# Mutating a helical minibinder against a peptidoglycan binding-like domain protein

The starting design was an 81-residue, three-helix minibinder set against a peptidoglycan binding-like domain-containing protein from Alphaproteobacteria.

Target: MTRLTKPVGQAVQNQPGDARYVQFLLNEWRALRGMEALAVDGIVGPLTNAAIRAFQQAETGLVDGQVDRDGPSIKKLEALHIATIVAHVNPIDPYSIHSGLPPVLGTLTPERMADHYLDELRKAQG

Starting binder: SKLEEKKREILVNFVKDFVIYAKQQPPEDREITLKEFEKTALKIVKGFASVSVKEGKSDDYELEKNIYFDEALDLYEKFLQ

Structure prediction before any mutation:
Amino acid sequence: MTRLTKPVGQAVQNQPGDARYVQFLLNEWRALRGMEALAVDGIVGPLTNAAIRAFQQAETGLVDGQVDRDGPSIKKLEALHIATIVAHVNPIDPYSIHSGLPPVLGTLTPERMADHYLDELRKAQG
Amino acid sequence: SKLEEKKREILVNFVKDFVIYAKQQPPEDREITLKEFEKTALKIVKGFASVSVKEGKSDDYELEKNIYFDEALDLYEKFLQ
Repeated sequence: MTRLTKPVGQAVQNQPGDARYVQFLLNEWRALRGMEALAVDGIVGPLTNAAIRAFQQAETGLVDGQVDRDGPSIKKLEALHIATIVAHVNPIDPYSIHSGLPPVLGTLTPERMADHYLDELRKAQG
Repeated sequence: SKLEEKKREILVNFVKDFVIYAKQQPPEDREITLKEFEKTALKIVKGFASVSVKEGKSDDYELEKNIYFDEALDLYEKFLQ
């Protein structure tokens, strides 16, 4: 399921929230390619339009400058984001539910899970 | 950053942990279990968004929260399969 409400890109009426989301996702792809990050400002200018077209050229093969609600561009951007997350946590077997978990955590209730993981976040803040 | 890496680690591990719990629930309770997931995930991703704003990495709490929450839902569907 994609999170866009309306298309983003060239020759469309860009909603700032959707534009920021696309800029955020593009920046993950751009980082993998050593490219400078876009401003995540919701303004679809020449740099954002060029980034959309570059992504499409490299990843989808349909270069129309538009990231549609349920089109191939947004699907590939979101898939890349998820793959990056799981590969970062478990680079050998990203989708195994048993890989990377301490054995004891599989016994927590939902409420205890929230408490546990929020505590881990707090500890990471230093 | 180390904190962003930790958020991603927490999100993946939380979803995996919840999937183990979800697979222990009766199949007829699937919608109830999904609502439990959404409620639990929301607490965690609100924490992520609050930290992002506090550390100055973002000024848009609602955008951060919604991105992380959608990521949690996508991971849940992937791992539950």

Binder helices 1 and 2 lay along the target helix running from Pro110 to Gln125, and helix 1 also reached the target loop around Ile97. Helix 3 extended across the target's Arg20, Phe24, Ile82, Ile85 and Tyr95.

None of these binders was made or assayed, so all structures and binding effects are predictions. Each mutant was compared with the reference, meaning the best design up to that point.

## Asp17→Ile

Binder Asp17, in helix 1, hydrogen-bonded to the target's Tyr117 and Gly106 backbone and lay against Leu105 and Met113. With isoleucine there, the design ranked lower and had no reliable binding pose. An isoleucine side chain cannot form hydrogen bonds, which probably explains the loss.

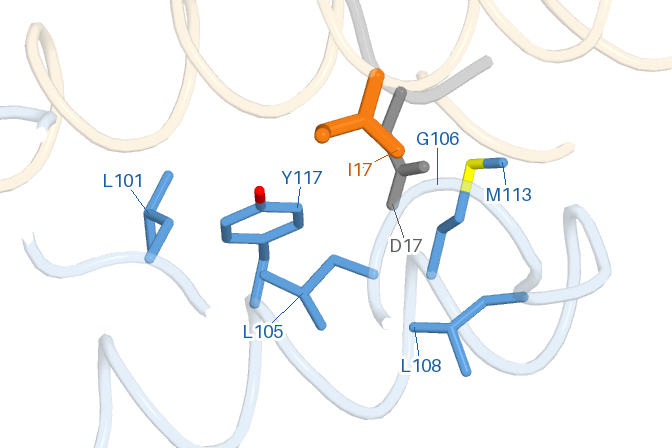
Asp17→Ile near target Leu105, Gly106, Met113 and Tyr117, with the old side chain gray, the new one orange and target residues blue. Only one of the repeated predictions is pictured each time, with dashes for its possible hydrogen bonds; the text goes by what most predictions agree on, which may be fewer bonds.

## Asn13→Gln

A turn earlier, binder Asn13 touched the target's Leu101 and Tyr117, with a backbone hydrogen bond to the latter. Computed binding went down with glutamine, and the mutant could not be placed with confidence. The amide was retained, so the extra length may have been the problem.

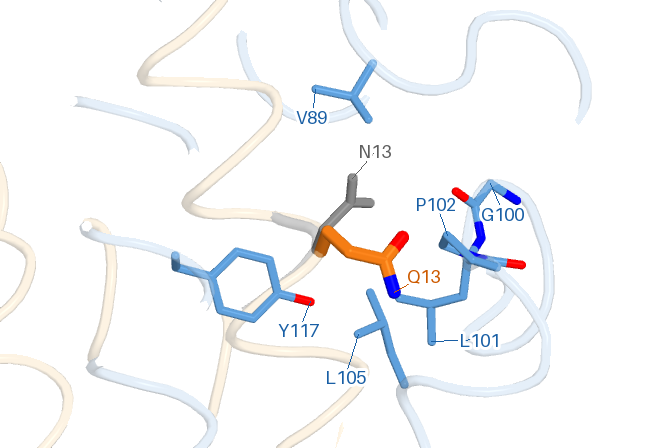
Asn13→Gln near target Val89, Leu101 and Tyr117.

## Lys16→Glu

Lys16 of binder helix 1 hydrogen-bonded to the backbone of target Ser96 and Ser99 and rested on Ile97 and Leu101. The charge reversal was predicted to be harmful, leaving the pose uncertain. Lysine can donate hydrogen bonds to backbone carbonyls, which a carboxylate would tend to repel.

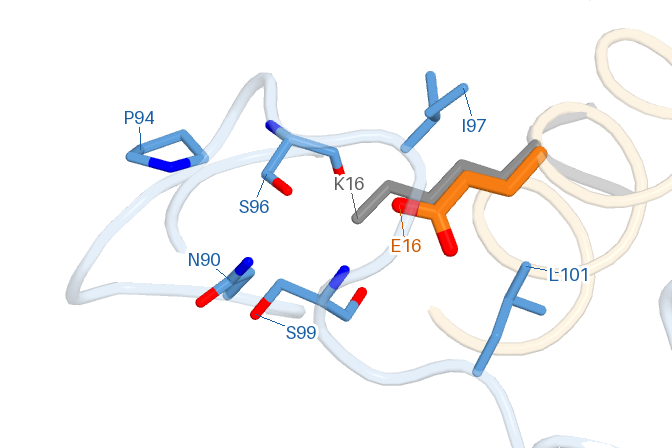
Lys16→Glu beside target Ser96, Ile97, Ser99 and Leu101.

## Ile20→Glu

Binder Ile20, further along helix 1, sat against the target's Ile97 and Gly106. Predicted binding was weaker with glutamate, and no dependable pose emerged. Pressing a charge against a nonpolar surface likely cost hydration with little in return.

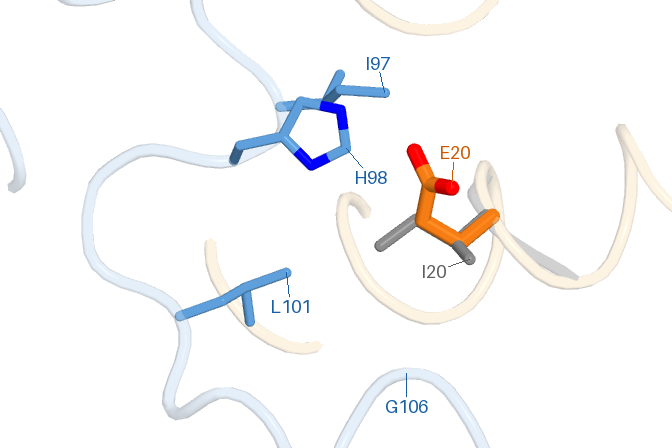
Ile20→Glu near target Ile97, His98 and Gly106.

## Ile10→Val

In helix 1, binder Ile10 nestled among the target's Tyr117, Glu120 and Leu121. The valine mutant ranked lower, and its placement was uncertain. Valine is just one carbon smaller, which suggests that this spot needed filling completely.

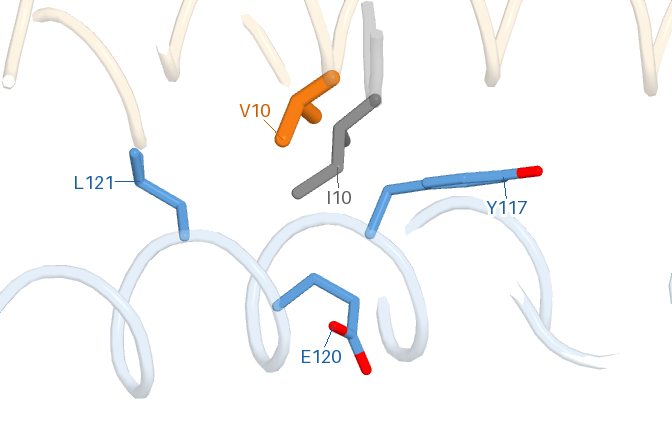
Ile10→Val against target Tyr117, Glu120 and Leu121.

## Asp70→Asn

Asp70, in binder helix 3, formed a salt bridge with the target's Arg3. Computed binding went up with asparagine, and this mutant became the reference.

Asn70 still touched Arg3 and now also contacted target Tyr21 through a hydrogen bond. Elsewhere, binder Phe69 reached target Met1, binder Asp74 came close to the like-charged target Glu78, and binder Asn13 lost its backbone hydrogen bond. A neutral amide, able to donate and accept hydrogen bonds, may have suited this polar patch better than a charge.

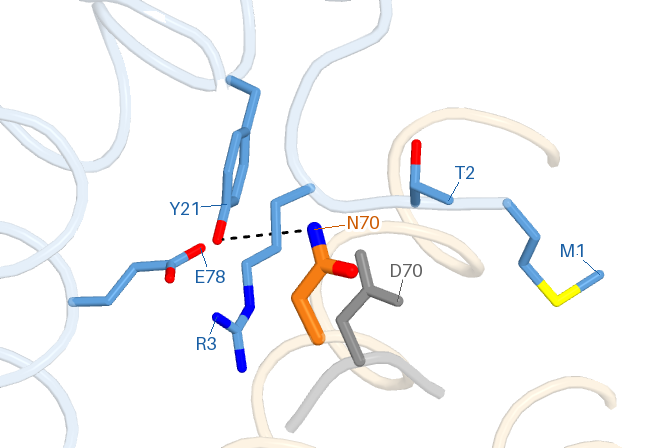
Asp70→Asn near target Arg3, Tyr21 and Glu78.

## Lys43→Leu

In the new reference, Lys43 of binder helix 2 leaned on the target's Ala114. Leucine made predicted binding much weaker, with no trustworthy pose. The Ala114 contact alone does not explain that, but a positive charge near the target's Glu111, its salt-bridge partner in the starting design, may have mattered.

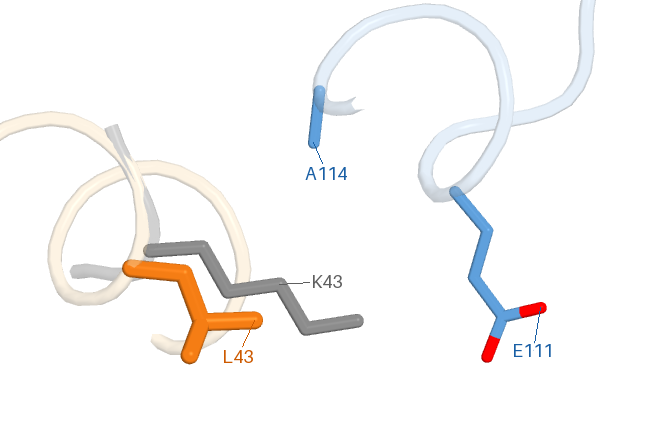
Lys43→Leu beside target Glu111 and Ala114.

## Glu71→Met

Binder Glu71, in helix 3, hydrogen-bonded to the target's His81 and also touched Ile85. Methionine was predicted to be helpful and was carried forward with Asn70.

Met71 gave up the hydrogen bond but covered target His81, Ile82 and Ile85. A flexible nonpolar side chain plausibly matched those isoleucines better than a carboxylate did. Binder Arg8 also regained a salt bridge to target Glu28, while binder Leu3 and Phe69 lost their target contacts.

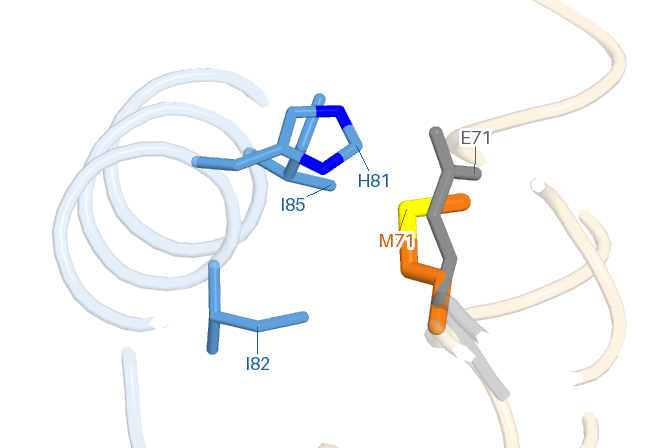
Glu71→Met against target His81, Ile82 and Ile85.

## Val53→Glu

Val53, in binder helix 2, had no consistent contact with the target. The glutamate mutant ranked higher and took over as the reference.

Glu53 made no lasting contact either, but binder Lys43 gained a salt bridge to target Asp115 and a contact with Leu118. The effect was presumably indirect, perhaps a small shift of helix 2, and the contacts do not establish its cause.

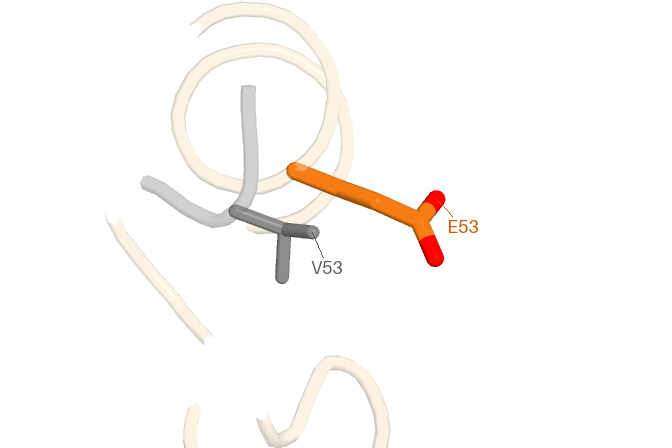
Val53→Glu, with no target residue near enough to show.

## Val51→Ala

Nearby in helix 2, binder Val51 rested on the target's Leu121 and Gln125. Alanine lowered computed binding. It still touched Leu121, but its packing against Gln125 gave way to a backbone hydrogen bond, which apparently did not make up for the lost bulk.

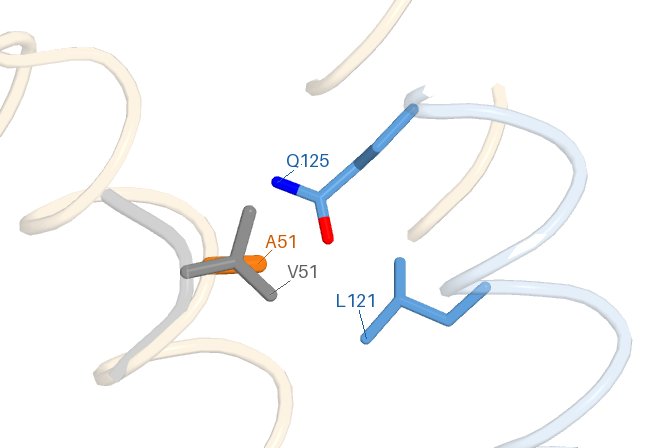
Val51→Ala beside target Leu121 and Gln125.

## Lys78→Leu

Binder Lys78, near the end of helix 3, lay against the target's Tyr95. Predicted binding was stronger with leucine, so it joined the reference. Leu78 had the same partner, and probably offered the aromatic ring a better nonpolar surface without bringing a charge along.

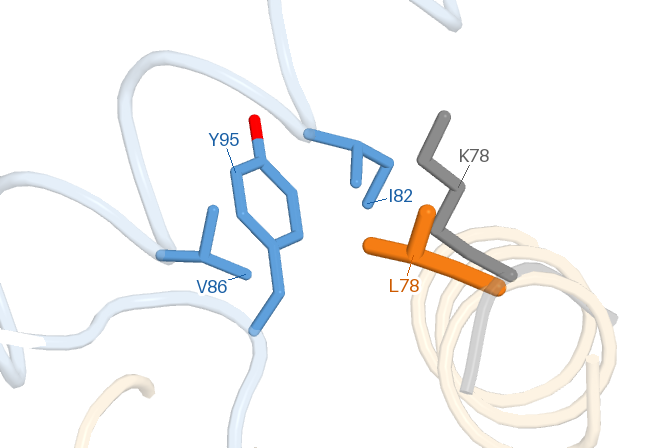
Lys78→Leu near target Ile82, Val86 and Tyr95.

## Ile20→Val

By this stage, binder Ile20 contacted the target's Ile97 and His98. Valine was predicted to be harmless but no better, so isoleucine stayed. Val20 lost His98 and kept Ile97. Taken with the glutamate result, this suggests that nonpolar character mattered more here than exact size.

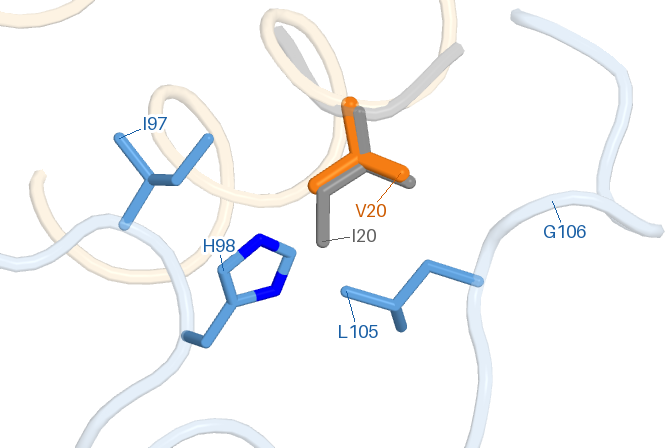
Ile20→Val near target Ile97 and His98.

## Lys16→Glu on the updated reference

Binder Lys16 now lay along the target's Ser96 and Ile97, hydrogen-bonding to the Ser96 backbone. Computed binding fell sharply with glutamate.

Glu16 bonded instead to the side chain and backbone of target Ser99. Binder Ile20 lost its hold on target Ile97 and His98, and binder Lys43 lost its salt bridge. Glutamate thus ranked lower in both backgrounds, consistent with lysine holding this loop against helix 1.

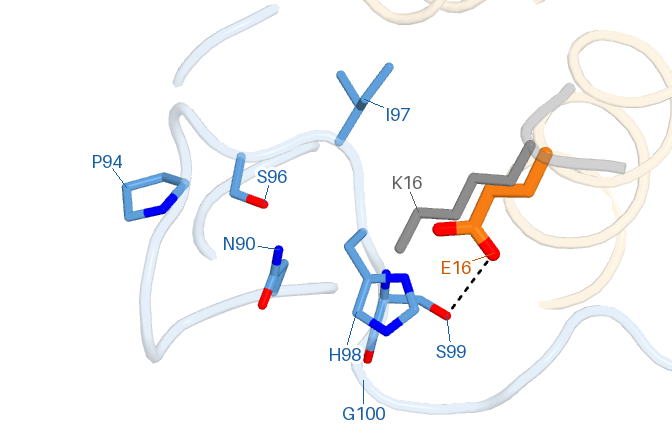
Lys16→Glu beside target Ser96, Ile97, His98 and Ser99.

## Val19→Tyr

Val19 of binder helix 1 also touched the target's Ile97. The tyrosine mutant ranked far lower. Tyr19 found no stable partner, binder Lys16 lost its hydrogen bond to target Ser96, and binder Ile20 came away from the same loop. The ring was probably too large to let the loop sit close.

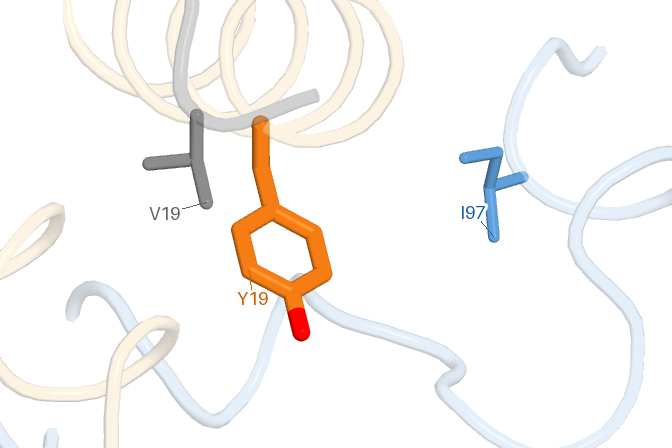
Val19→Tyr next to target Ile97.

## Glu36→Asp

Binder Glu36, in helix 2, only grazed the target's Pro110. Aspartate was predicted to be very harmful.

Asp36 grazed Pro110 too. Binder Ile20 lost target Ile97 and binder Lys43 lost target Leu118, while binder Phe69 picked up target Met1. The local contacts do not account for the drop, though aspartate's poorer helix propensity may have contributed.

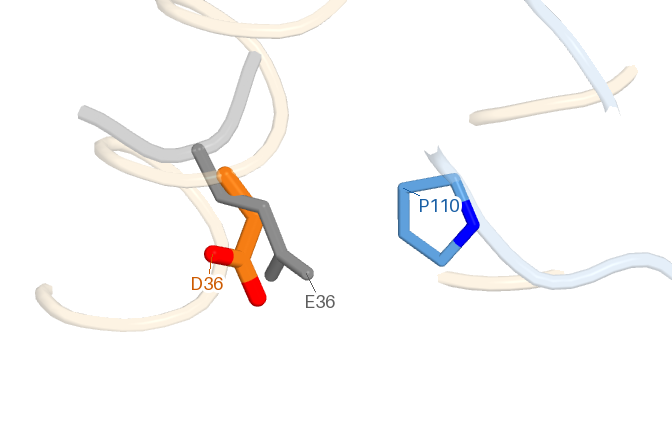
Glu36→Asp near target Pro110.

## Val12→Ala

In helix 1, binder Val12 pressed against the target's Val89. Predicted binding was far weaker with alanine, and the model settled on no convincing pose. The smaller side chain likely left a gap in the hydrophobic interface.

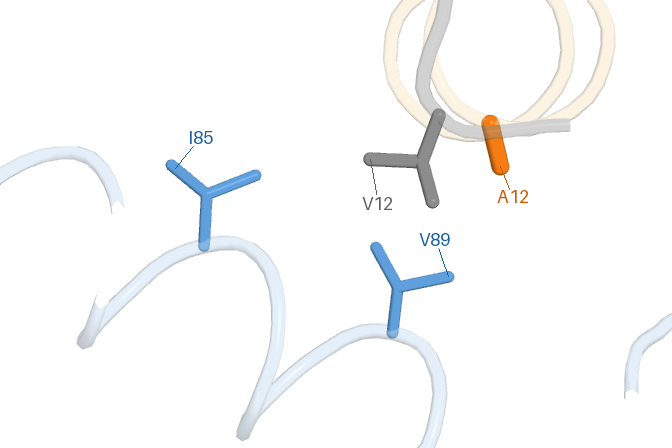
Val12→Ala near target Ile85 and Val89.

## Lys6→Met

Early in helix 1, binder Lys6 touched the target's Ala124. The methionine mutant ranked lower, although Met6 kept that contact. Losing a positive charge near target Glu120, which paired with this lysine in the starting design, is a possible reason.

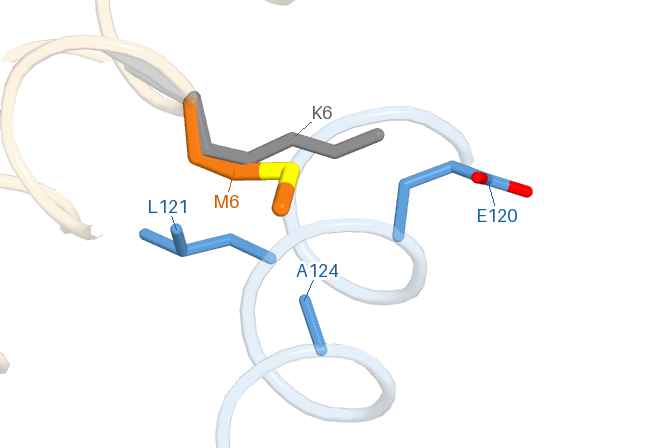
Lys6→Met near target Glu120, Leu121 and Ala124.

## The resulting design

The best design combined Val53→Glu, Asp70→Asn, Glu71→Met and Lys78→Leu. It ranked far higher than the starting design, and its interface was predicted with confidence.

Final binder: SKLEEKKREILVNFVKDFVIYAKQQPPEDREITLKEFEKTALKIVKGFASVSEKEGKSDDYELEKNIYFNMALDLYELFLQ

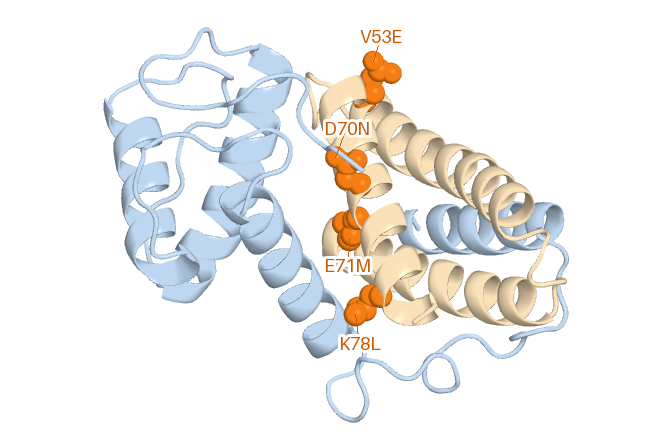
The final complex, with the target pale blue, the binder pale orange and the mutated side chains as orange spheres.

## What the predictions favor against this target

Binder helix 1 appeared to carry the core of the interface. The predictions favored a full-sized Ile10 against target Tyr117 and Leu121, Val12 against target Val89, and the short polar Asn13 and Asp17 hydrogen-bonding to target Tyr117. At the target's Ser96–His98 loop, they favored binder Lys16 for the backbone, a compact valine at 19, and isoleucine or valine at 20. Binder Phe14, Phe18 and Tyr21 covered target Met113, but were never varied.

Helix 3 gained from a neutral amide at binder position 70, beside target Arg3 and Tyr21, and from nonpolar side chains at 71 and 78, facing target Ile82, Ile85 and Tyr95. In helix 2, the predictions favored Val51 against target Leu121, and glutamate at 36 and 53 for unclear reasons.

They argued against shrinking the binder's hydrophobic residues at 10, 12 or 51, lengthening residue 13, or making residue 17 nonpolar. They also disfavored placing acids or a bulky ring against the target's Ile97 loop, and replacing binder Lys6 or Lys43 with nonpolar residues beside the target's acidic side chains.